# Mutating a helical minibinder against a DUF4982 domain

The surface this binder covers is a patch of strands and loops on a DUF4982 domain-containing protein from Xylanibacter muris. It mixes aromatic rings and methionines with positively charged side chains.

Target sequence: MPEAGKGKKTPMLHLCSKRFKERIHPETEVKAYTTCKEATLFVNGKKISTQKADSMHRVTWNITLRKGSNSIRVTANGGLQEETLWVLK

Starting binder: SKKKKKELAIKLKTLIKILNNLFKKIGKMKSSKIKSKLFSISNKLSKIGFKSLVLEIDKVEEEMEKEEEKALQ

The two are predicted to dock like this:
């Protein structure tokens, strides 16, 4: 049987750096902590990739921000979702 | 239950690893204020749950990220 990445009784997904919205360097890392096996990143509505959480419950993606607004959304199994908006000047 | 206590112990052990990695990264940085905040979080580790600890770690890592971006200007 496949082990689905569904959450436990207290499933958790947290997108980091949600308050650091004003960015000046386009190459950046999106990082999340989760009790799920994996998480999926969307930037400006487009799916970037699904990554497995490491032994520290972390998932990371390297992206390049567009000038102006960048919608950052991370999802995990069980309907877990976190969002922020980063603005590259 | 005994099973739930084992699960919590595993999660806490993982959080300690996260803190140790963050401690190493901060040790390479010059900001003593960030170091103090991380040390305070480490001292409270056994008293708070995983989600609360992650929120505190995020605050510290966010400040580190801001400092790193300033260094690139």
């Amino acid at each position: 049987m496949p082990e689905a990445g569904k959450g436990k009784k207290t499933p958790m997904l947290h997108l980091c750096s949600k308050r650091f919205k004003e960015r000046i360097h386009p190459e950046t890392e999106v990082k999340a902590y989760t009790t799920c096996k994996e998480a999926t990143l969307f930037v400006n509505g487009k799916k970037i990739s699904t990554q497995k959480a490491d032994s520290m419950h972390r998932v990371t993606w390297n992206i390049t921000l567009r000038k102006g607004s960048n919608s950052i959304r991370v999802t995990a199994n069980g309907g877990l979702q976190e969002e922020t908006l980063w603005v590259l000047k | 239950s005994k099973k739930k206590k084992k699960e919590l112990a595993i999660k806490l052990k993982t959080l300690i690893k996260i803190l140790n990695n963050l401690f190493k990264k901060i040790g390479k940085m010059k900001s003593s204020k960030i170091k103090s905040k991380l040390f305070s979080i480490s001292n409270k580790l056994s008293k708070i749950g995983f989600k609360s600890l992650v929120l505190e770690i995020d605050k510290v890592e966010e400040e580190m990220e801001k400092e790193e971006e300033k260094a690139l200007q």

The binder's third helix runs along the patch, with its first helix alongside. Every complex here is modelled, and every outcome is a prediction rather than a measurement. Each design is compared with the baseline, the best design so far. Mutations are always in the binder.

## D58N+E61Y+E65D

Problem: D58 hydrogen-bonds to target H14 and the S17 backbone, E61 pairs with target K31, and E65 with target R23. Explain what D58N+E61Y+E65D does to predicted binding.

Solution: It impairs it severely, leaving no reliable pose. Removing two negative charges and shortening a third side chain probably disrupts the polar pairing.

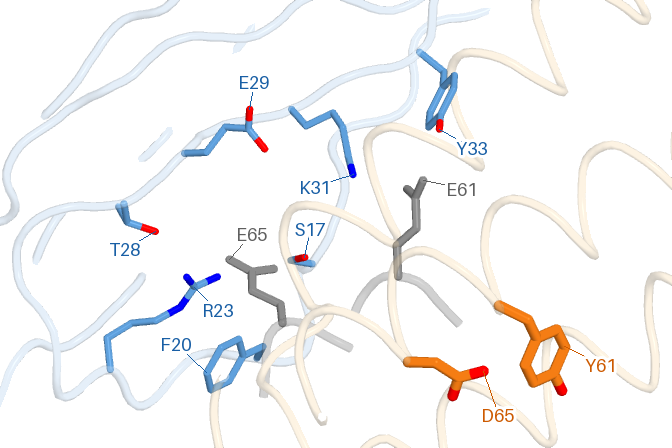
E65D and E61Y overlaid on the baseline pose near target R23, K31 and Y33, with old side chains gray, new ones orange and the target blue. Here and below, any dashes link polar atoms that lie close in one sampled model; the description keeps to bonds found in a majority of the models.

## V54F+E65F+E69V

Problem: V54 rests on target M12, H14 and Y33, while E65 and E69 both touch target F20 and R23. Is binding impaired by V54F+E65F+E69V?

Solution: Yes, heavily, the model predicts, and placement becomes uncertain. Phenylalanine may crowd position 54, and neither glutamate's replacement can form side-chain hydrogen bonds.

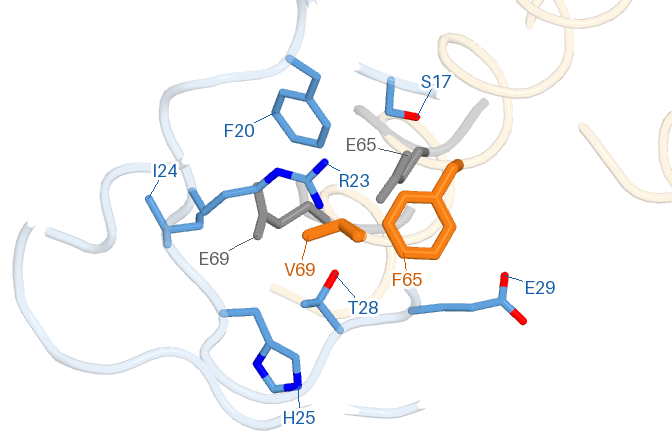
E65F and E69V overlaid on the baseline pose near target F20, R23 and H25.

## E62D+E65D+K66M

Problem: E62, E65 and K66 all lie against target F20. Does E62D+E65D+K66M improve complementarity?

Solution: No, predicted binding worsens greatly, with no dependable pose. Aspartate keeps the charge but may lack the reach, although no single mutation can be blamed.

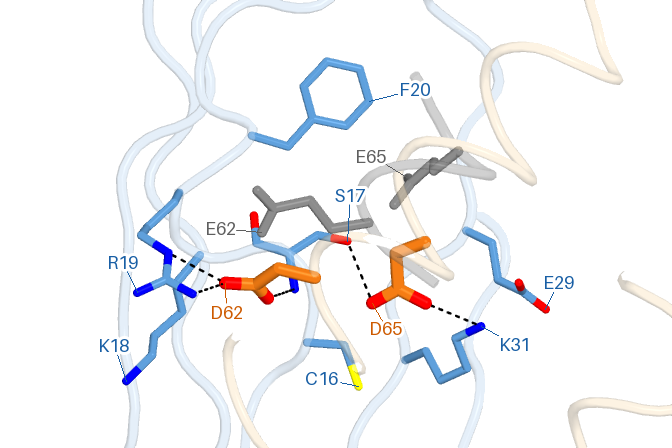
E62D and E65D near target S17, R19 and F20.

## E69L

Problem: E69 touches the target's F20 loop and hydrogen-bonds to the backbone of I24 and H25 there. Explain what E69L does to modelled binding.

Solution: It weakens it drastically, and the binder has no clear placement. Leucine offers packing but cannot accept hydrogen bonds, which suggests that those backbone bonds anchor this end of the helix.

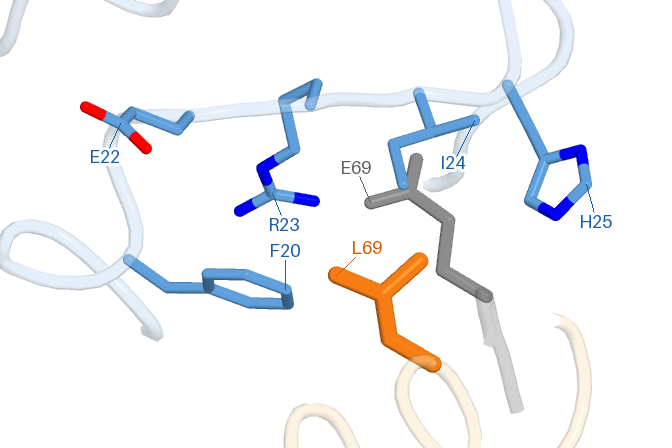
E69L near target R23, I24 and H25.

## G49S

Problem: G49 sits in a binder loop, without lasting target contact. Is binding impaired by G49S?

Solution: No, predicted binding is preserved. Serine also stays clear of the target, and the baseline keeps its glycine.

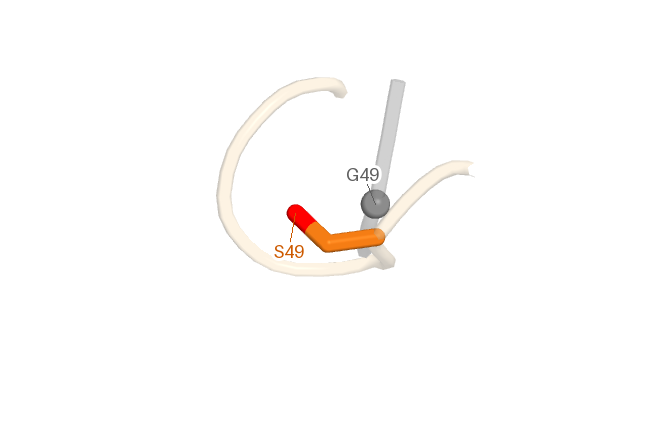
G49S, with no target residue near enough to draw.

## K3Y+T14I+L15R

Problem: In the first helix, T14 touches target M56, while K3 and L15 make no persistent contact. Does K3Y+T14I+L15R improve complementarity?

Solution: Yes, predicted binding improves greatly, and this becomes the baseline. I14 reaches target M56 and H57, while Y3 and R15 stay off the interface. Binder K17 and N21 gain hydrogen bonds to target S55 and R58 respectively, though binder K25 now approaches the similarly charged target K31. Isoleucine plausibly suits the greasy methionine better than threonine, but the three mutations share the credit.

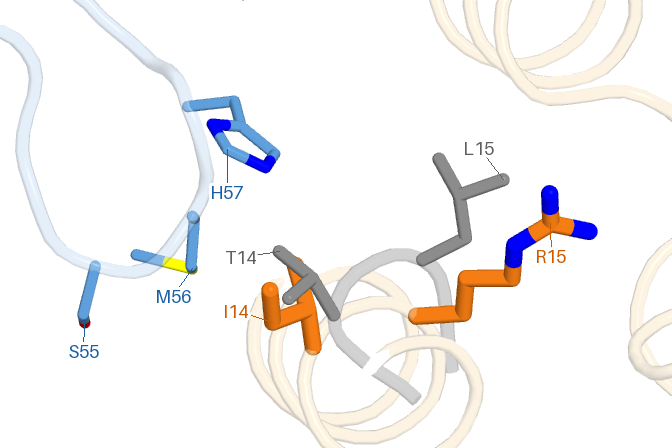
T14I and L15R with target S55, M56 and H57.

## E61K

Problem: E61, in the third helix, forms a salt bridge with target K31 and a hydrogen bond to target Y33. Explain what E61K does to predicted binding.

Solution: It impairs it sharply, and no convincing pose emerges. Lysine forfeits the salt bridge and would probably repel its former partner.

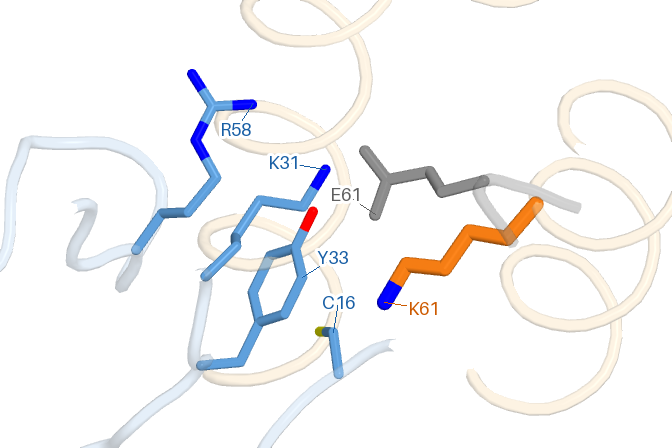
E61K overlaid on the baseline pose near target K31, Y33 and R58.

## E61S

Problem: The same glutamate, partner of target K31 and Y33, now becomes small and neutral. Is binding impaired by E61S?

Solution: Yes, predicted binding is far worse, without a trustworthy pose. Serine brings no positive charge, so repulsion cannot be the whole story. Glutamate's own charge and reach appear necessary.

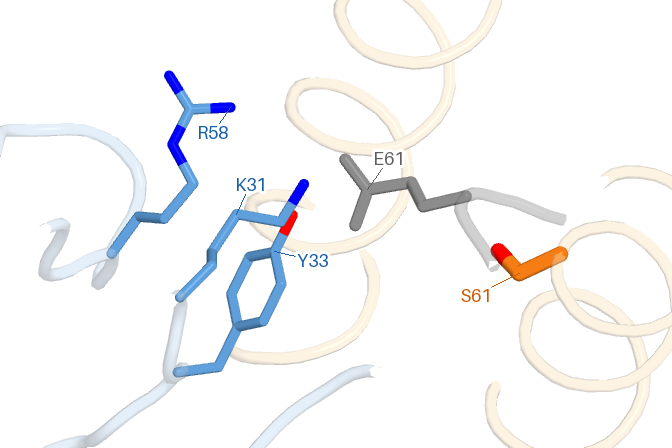
E61S overlaid on the baseline pose near target K31 and Y33.

## D58H+E62D+E69D

Problem: D58 bonds to target H14, E62 now pairs with target R19, and E69 holds the backbone of target I24 and H25. Does D58H+E62D+E69D improve complementarity?

Solution: No, modelled binding worsens greatly and the pose is unresolved. Histidine may be too bulky, or the aspartates too short.

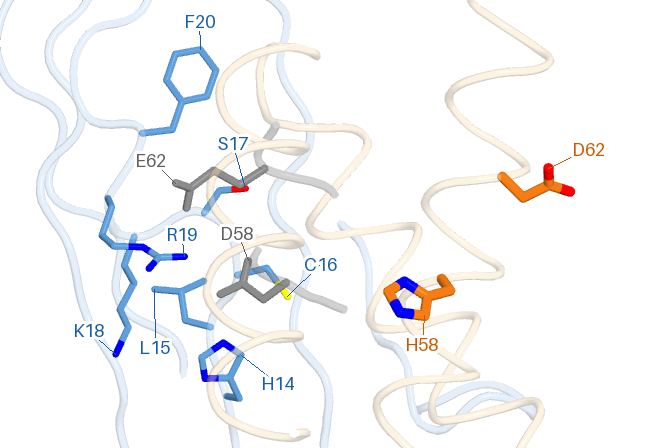
D58H and E62D overlaid on the baseline pose near target H14, S17 and R19.

## E7Q

Problem: E7, early in the first helix, only grazes target A4. Explain what E7Q does to predicted binding.

Solution: It leaves it essentially unchanged. Glutamine makes no lasting contact, so this charge seems dispensable. The baseline stands.

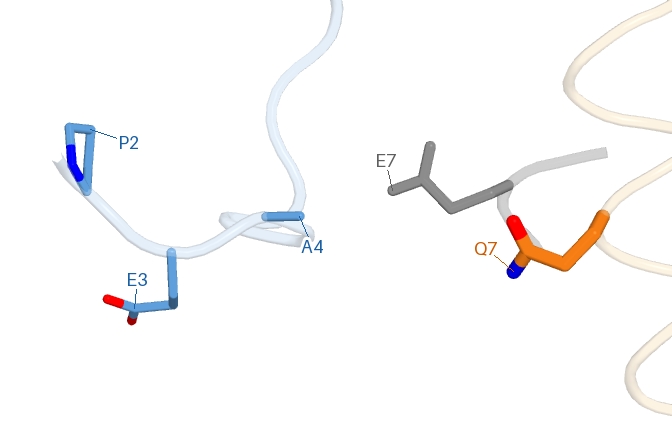
E7Q near target P2, E3 and A4.

## K11E+E62Y+E65K

Problem: K11 has no regular partner, while E62 and E65 form salt bridges with target R19 and R23. Is binding impaired by K11E+E62Y+E65K?

Solution: Yes, severely, in the prediction. E11 brushes target K8, and Y62 and K65 still touch target F20, but both salt bridges vanish. Binder K66 loses target F20, and E69 loses target R23 and its bond to the I24 backbone. Lysine facing arginine may loosen this stretch, though that mutation is not isolated.

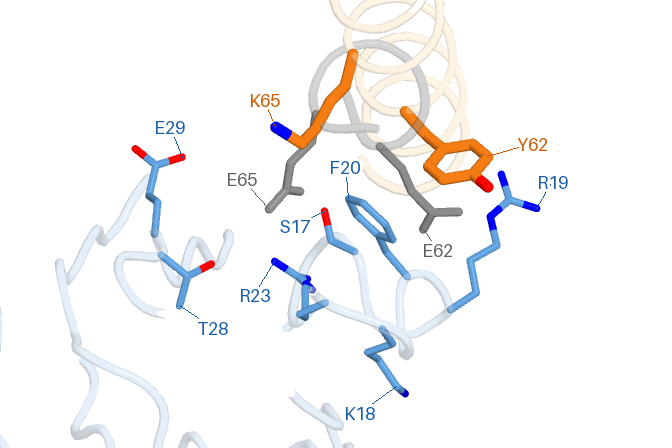
E62Y and E65K near target R19, F20 and R23.

## K51Y+K66R+E69L

Problem: K51 leans on target M12, K66 on target F20, and E69 bonds to the target backbone. Does K51Y+K66R+E69L improve complementarity?

Solution: No, predicted binding is much worse, with no settled pose. E69L alone did as much to the starting design, so we learn little about its companions.

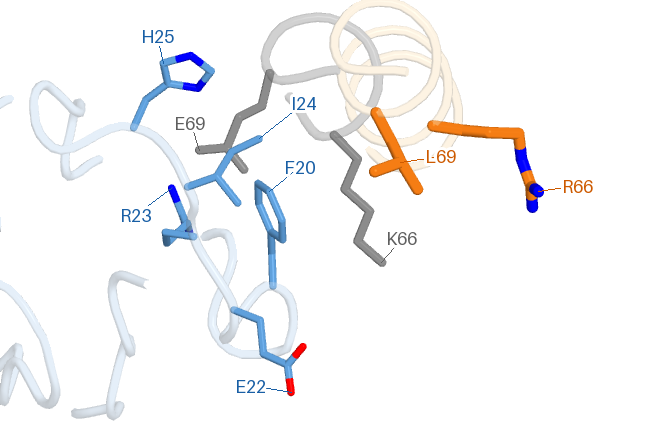
E69L and K66R overlaid on the baseline pose near target F20, I24 and H25.

## E62T

Problem: E62 touches target S17 and F20 and pairs with target R19. Explain what E62T does to predicted binding.

Solution: It leaves it about the same, and the baseline keeps E62. Threonine still touches target F20 and hydrogen-bonds to S17, perhaps offsetting the lost salt bridge. Elsewhere, binder K17 settles against target S55, and E69 stops touching target F20.

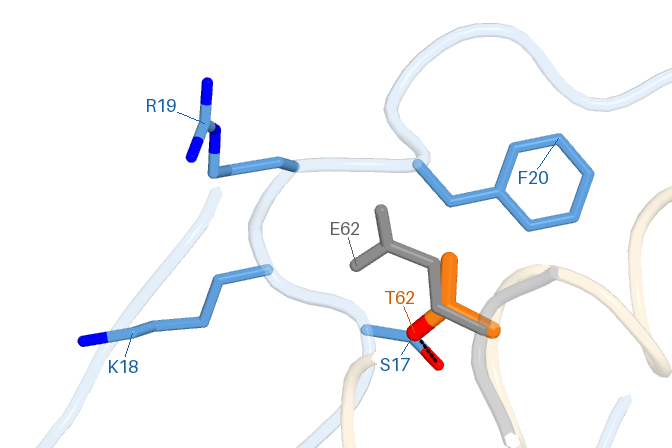
E62T near target S17, R19 and F20.

## I14L+V54T+Q73E

Problem: I14 contacts target M56 and H57, V54 sits over target M12, H14 and Y33, and the terminal Q73 touches target I24. Is binding impaired by I14L+V54T+Q73E?

Solution: Yes, modelled binding falls steeply, and the pose is doubtful. Threonine would put a hydroxyl into a packed site, but the other mutations could also be responsible.

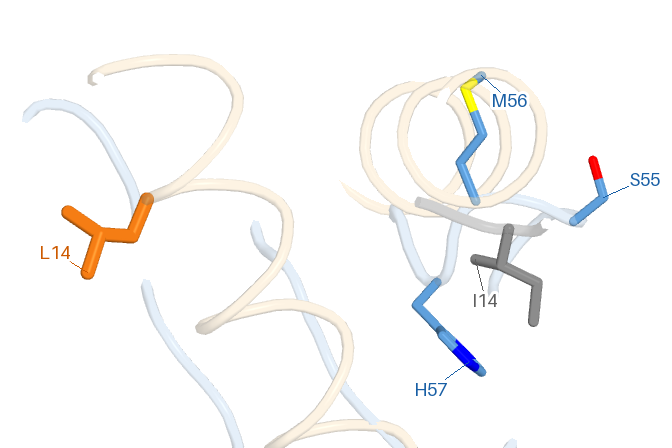
I14L overlaid on the baseline pose near target S55, M56 and H57.

## V54L+D58F+K59E

Problem: V54 and D58 both meet target H14, while K59 skims target R19. Does V54L+D58F+K59E improve complementarity?

Solution: No, predicted binding worsens greatly, with no reliable placement. Larger side chains may crowd the histidine, and phenylalanine cannot replace aspartate's hydrogen bonds.

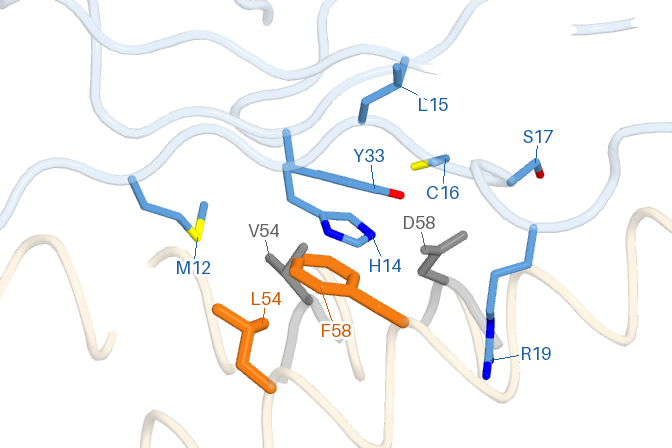
D58F and V54L near target M12, H14 and Y33.

## K25F+L55I+E65D

Problem: Binder K25 lies near positive target K31 and R58, L55 touches target H14, and E65 bonds to target S17 and R23. Explain what K25F+L55I+E65D does to predicted binding.

Solution: It impairs it badly, leaving the pose uncertain. Any relief from repulsion seems outweighed. E65D is a recurring suspect, though never tested alone.

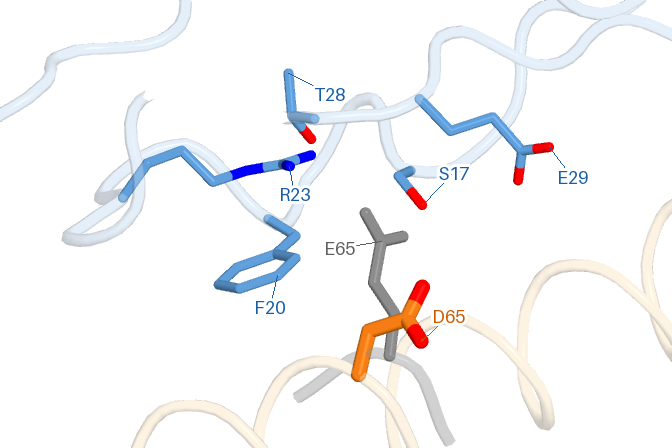
E65D near target S17, F20 and R23.

## K17N

Problem: Binder K17 hydrogen-bonds to target S55 and lies against target M56. Is binding impaired by K17N?

Solution: No, predicted binding holds roughly level. Asparagine keeps the methionine contact without the hydrogen bond, which apparently contributes little. The baseline is unchanged.

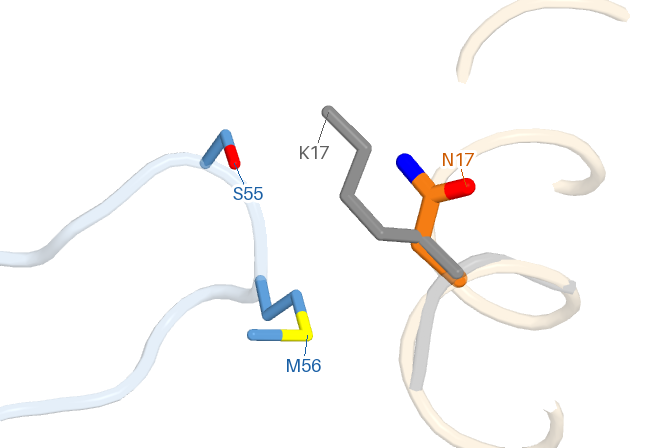
K17N near target S55 and M56.

## K11D

Problem: K11, in the first helix, has no steady partner on the target. Does K11D improve complementarity?

Solution: Yes, predicted binding improves, and the mutation is kept. D11 forms a salt bridge with target K9, plausibly turning an idle positive charge into an attraction to this lysine-rich loop. The earlier K11E only brushed the loop, and its companions obscure its effect.

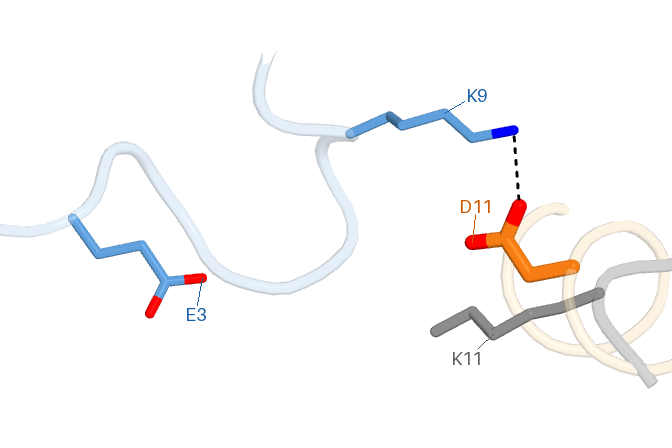
K11D near target E3 and K9.

## What this target wants

The best design carries K3Y+K11D+T14I+L15R. It has a confidently modelled interface and is predicted to bind far better than the start.

Final binder: SKYKKKELAIDLKIRIKILNNLFKKIGKMKSSKIKSKLFSISNKLSKIGFKSLVLEIDKVEEEMEKEEEKALQ

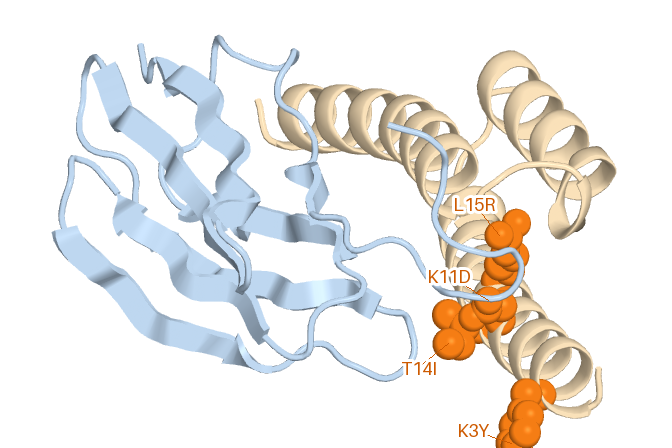
The final complex, with the target pale blue, the binder pale orange and the mutated side chains as orange spheres.

The predictions favor keeping the acidic stripe along the binder's third helix. The evidence is firmest for E61, which meets target K31 and Y33, and E69, which holds the backbone of target I24 and H25. D58, against target H14, and E65, against target S17 and R23, also look worth keeping, though they change only in combinations. Position 62 tolerates threonine.

They also favor nonpolar packing: binder F50 and V54 over target M12, and binder I14 and I18 against target M56. Both gains come from the first helix, one from the trio that includes I14 and the other from aspartate at 11, facing target K9. The conservative changes at binder positions 7, 17 and 49 make little difference.

The predictions argue against neutralizing or reversing E61 and against making position 69 hydrophobic. More tentatively, avoid shortening E65 or E69, or adding bulk at binder positions 54 and 58.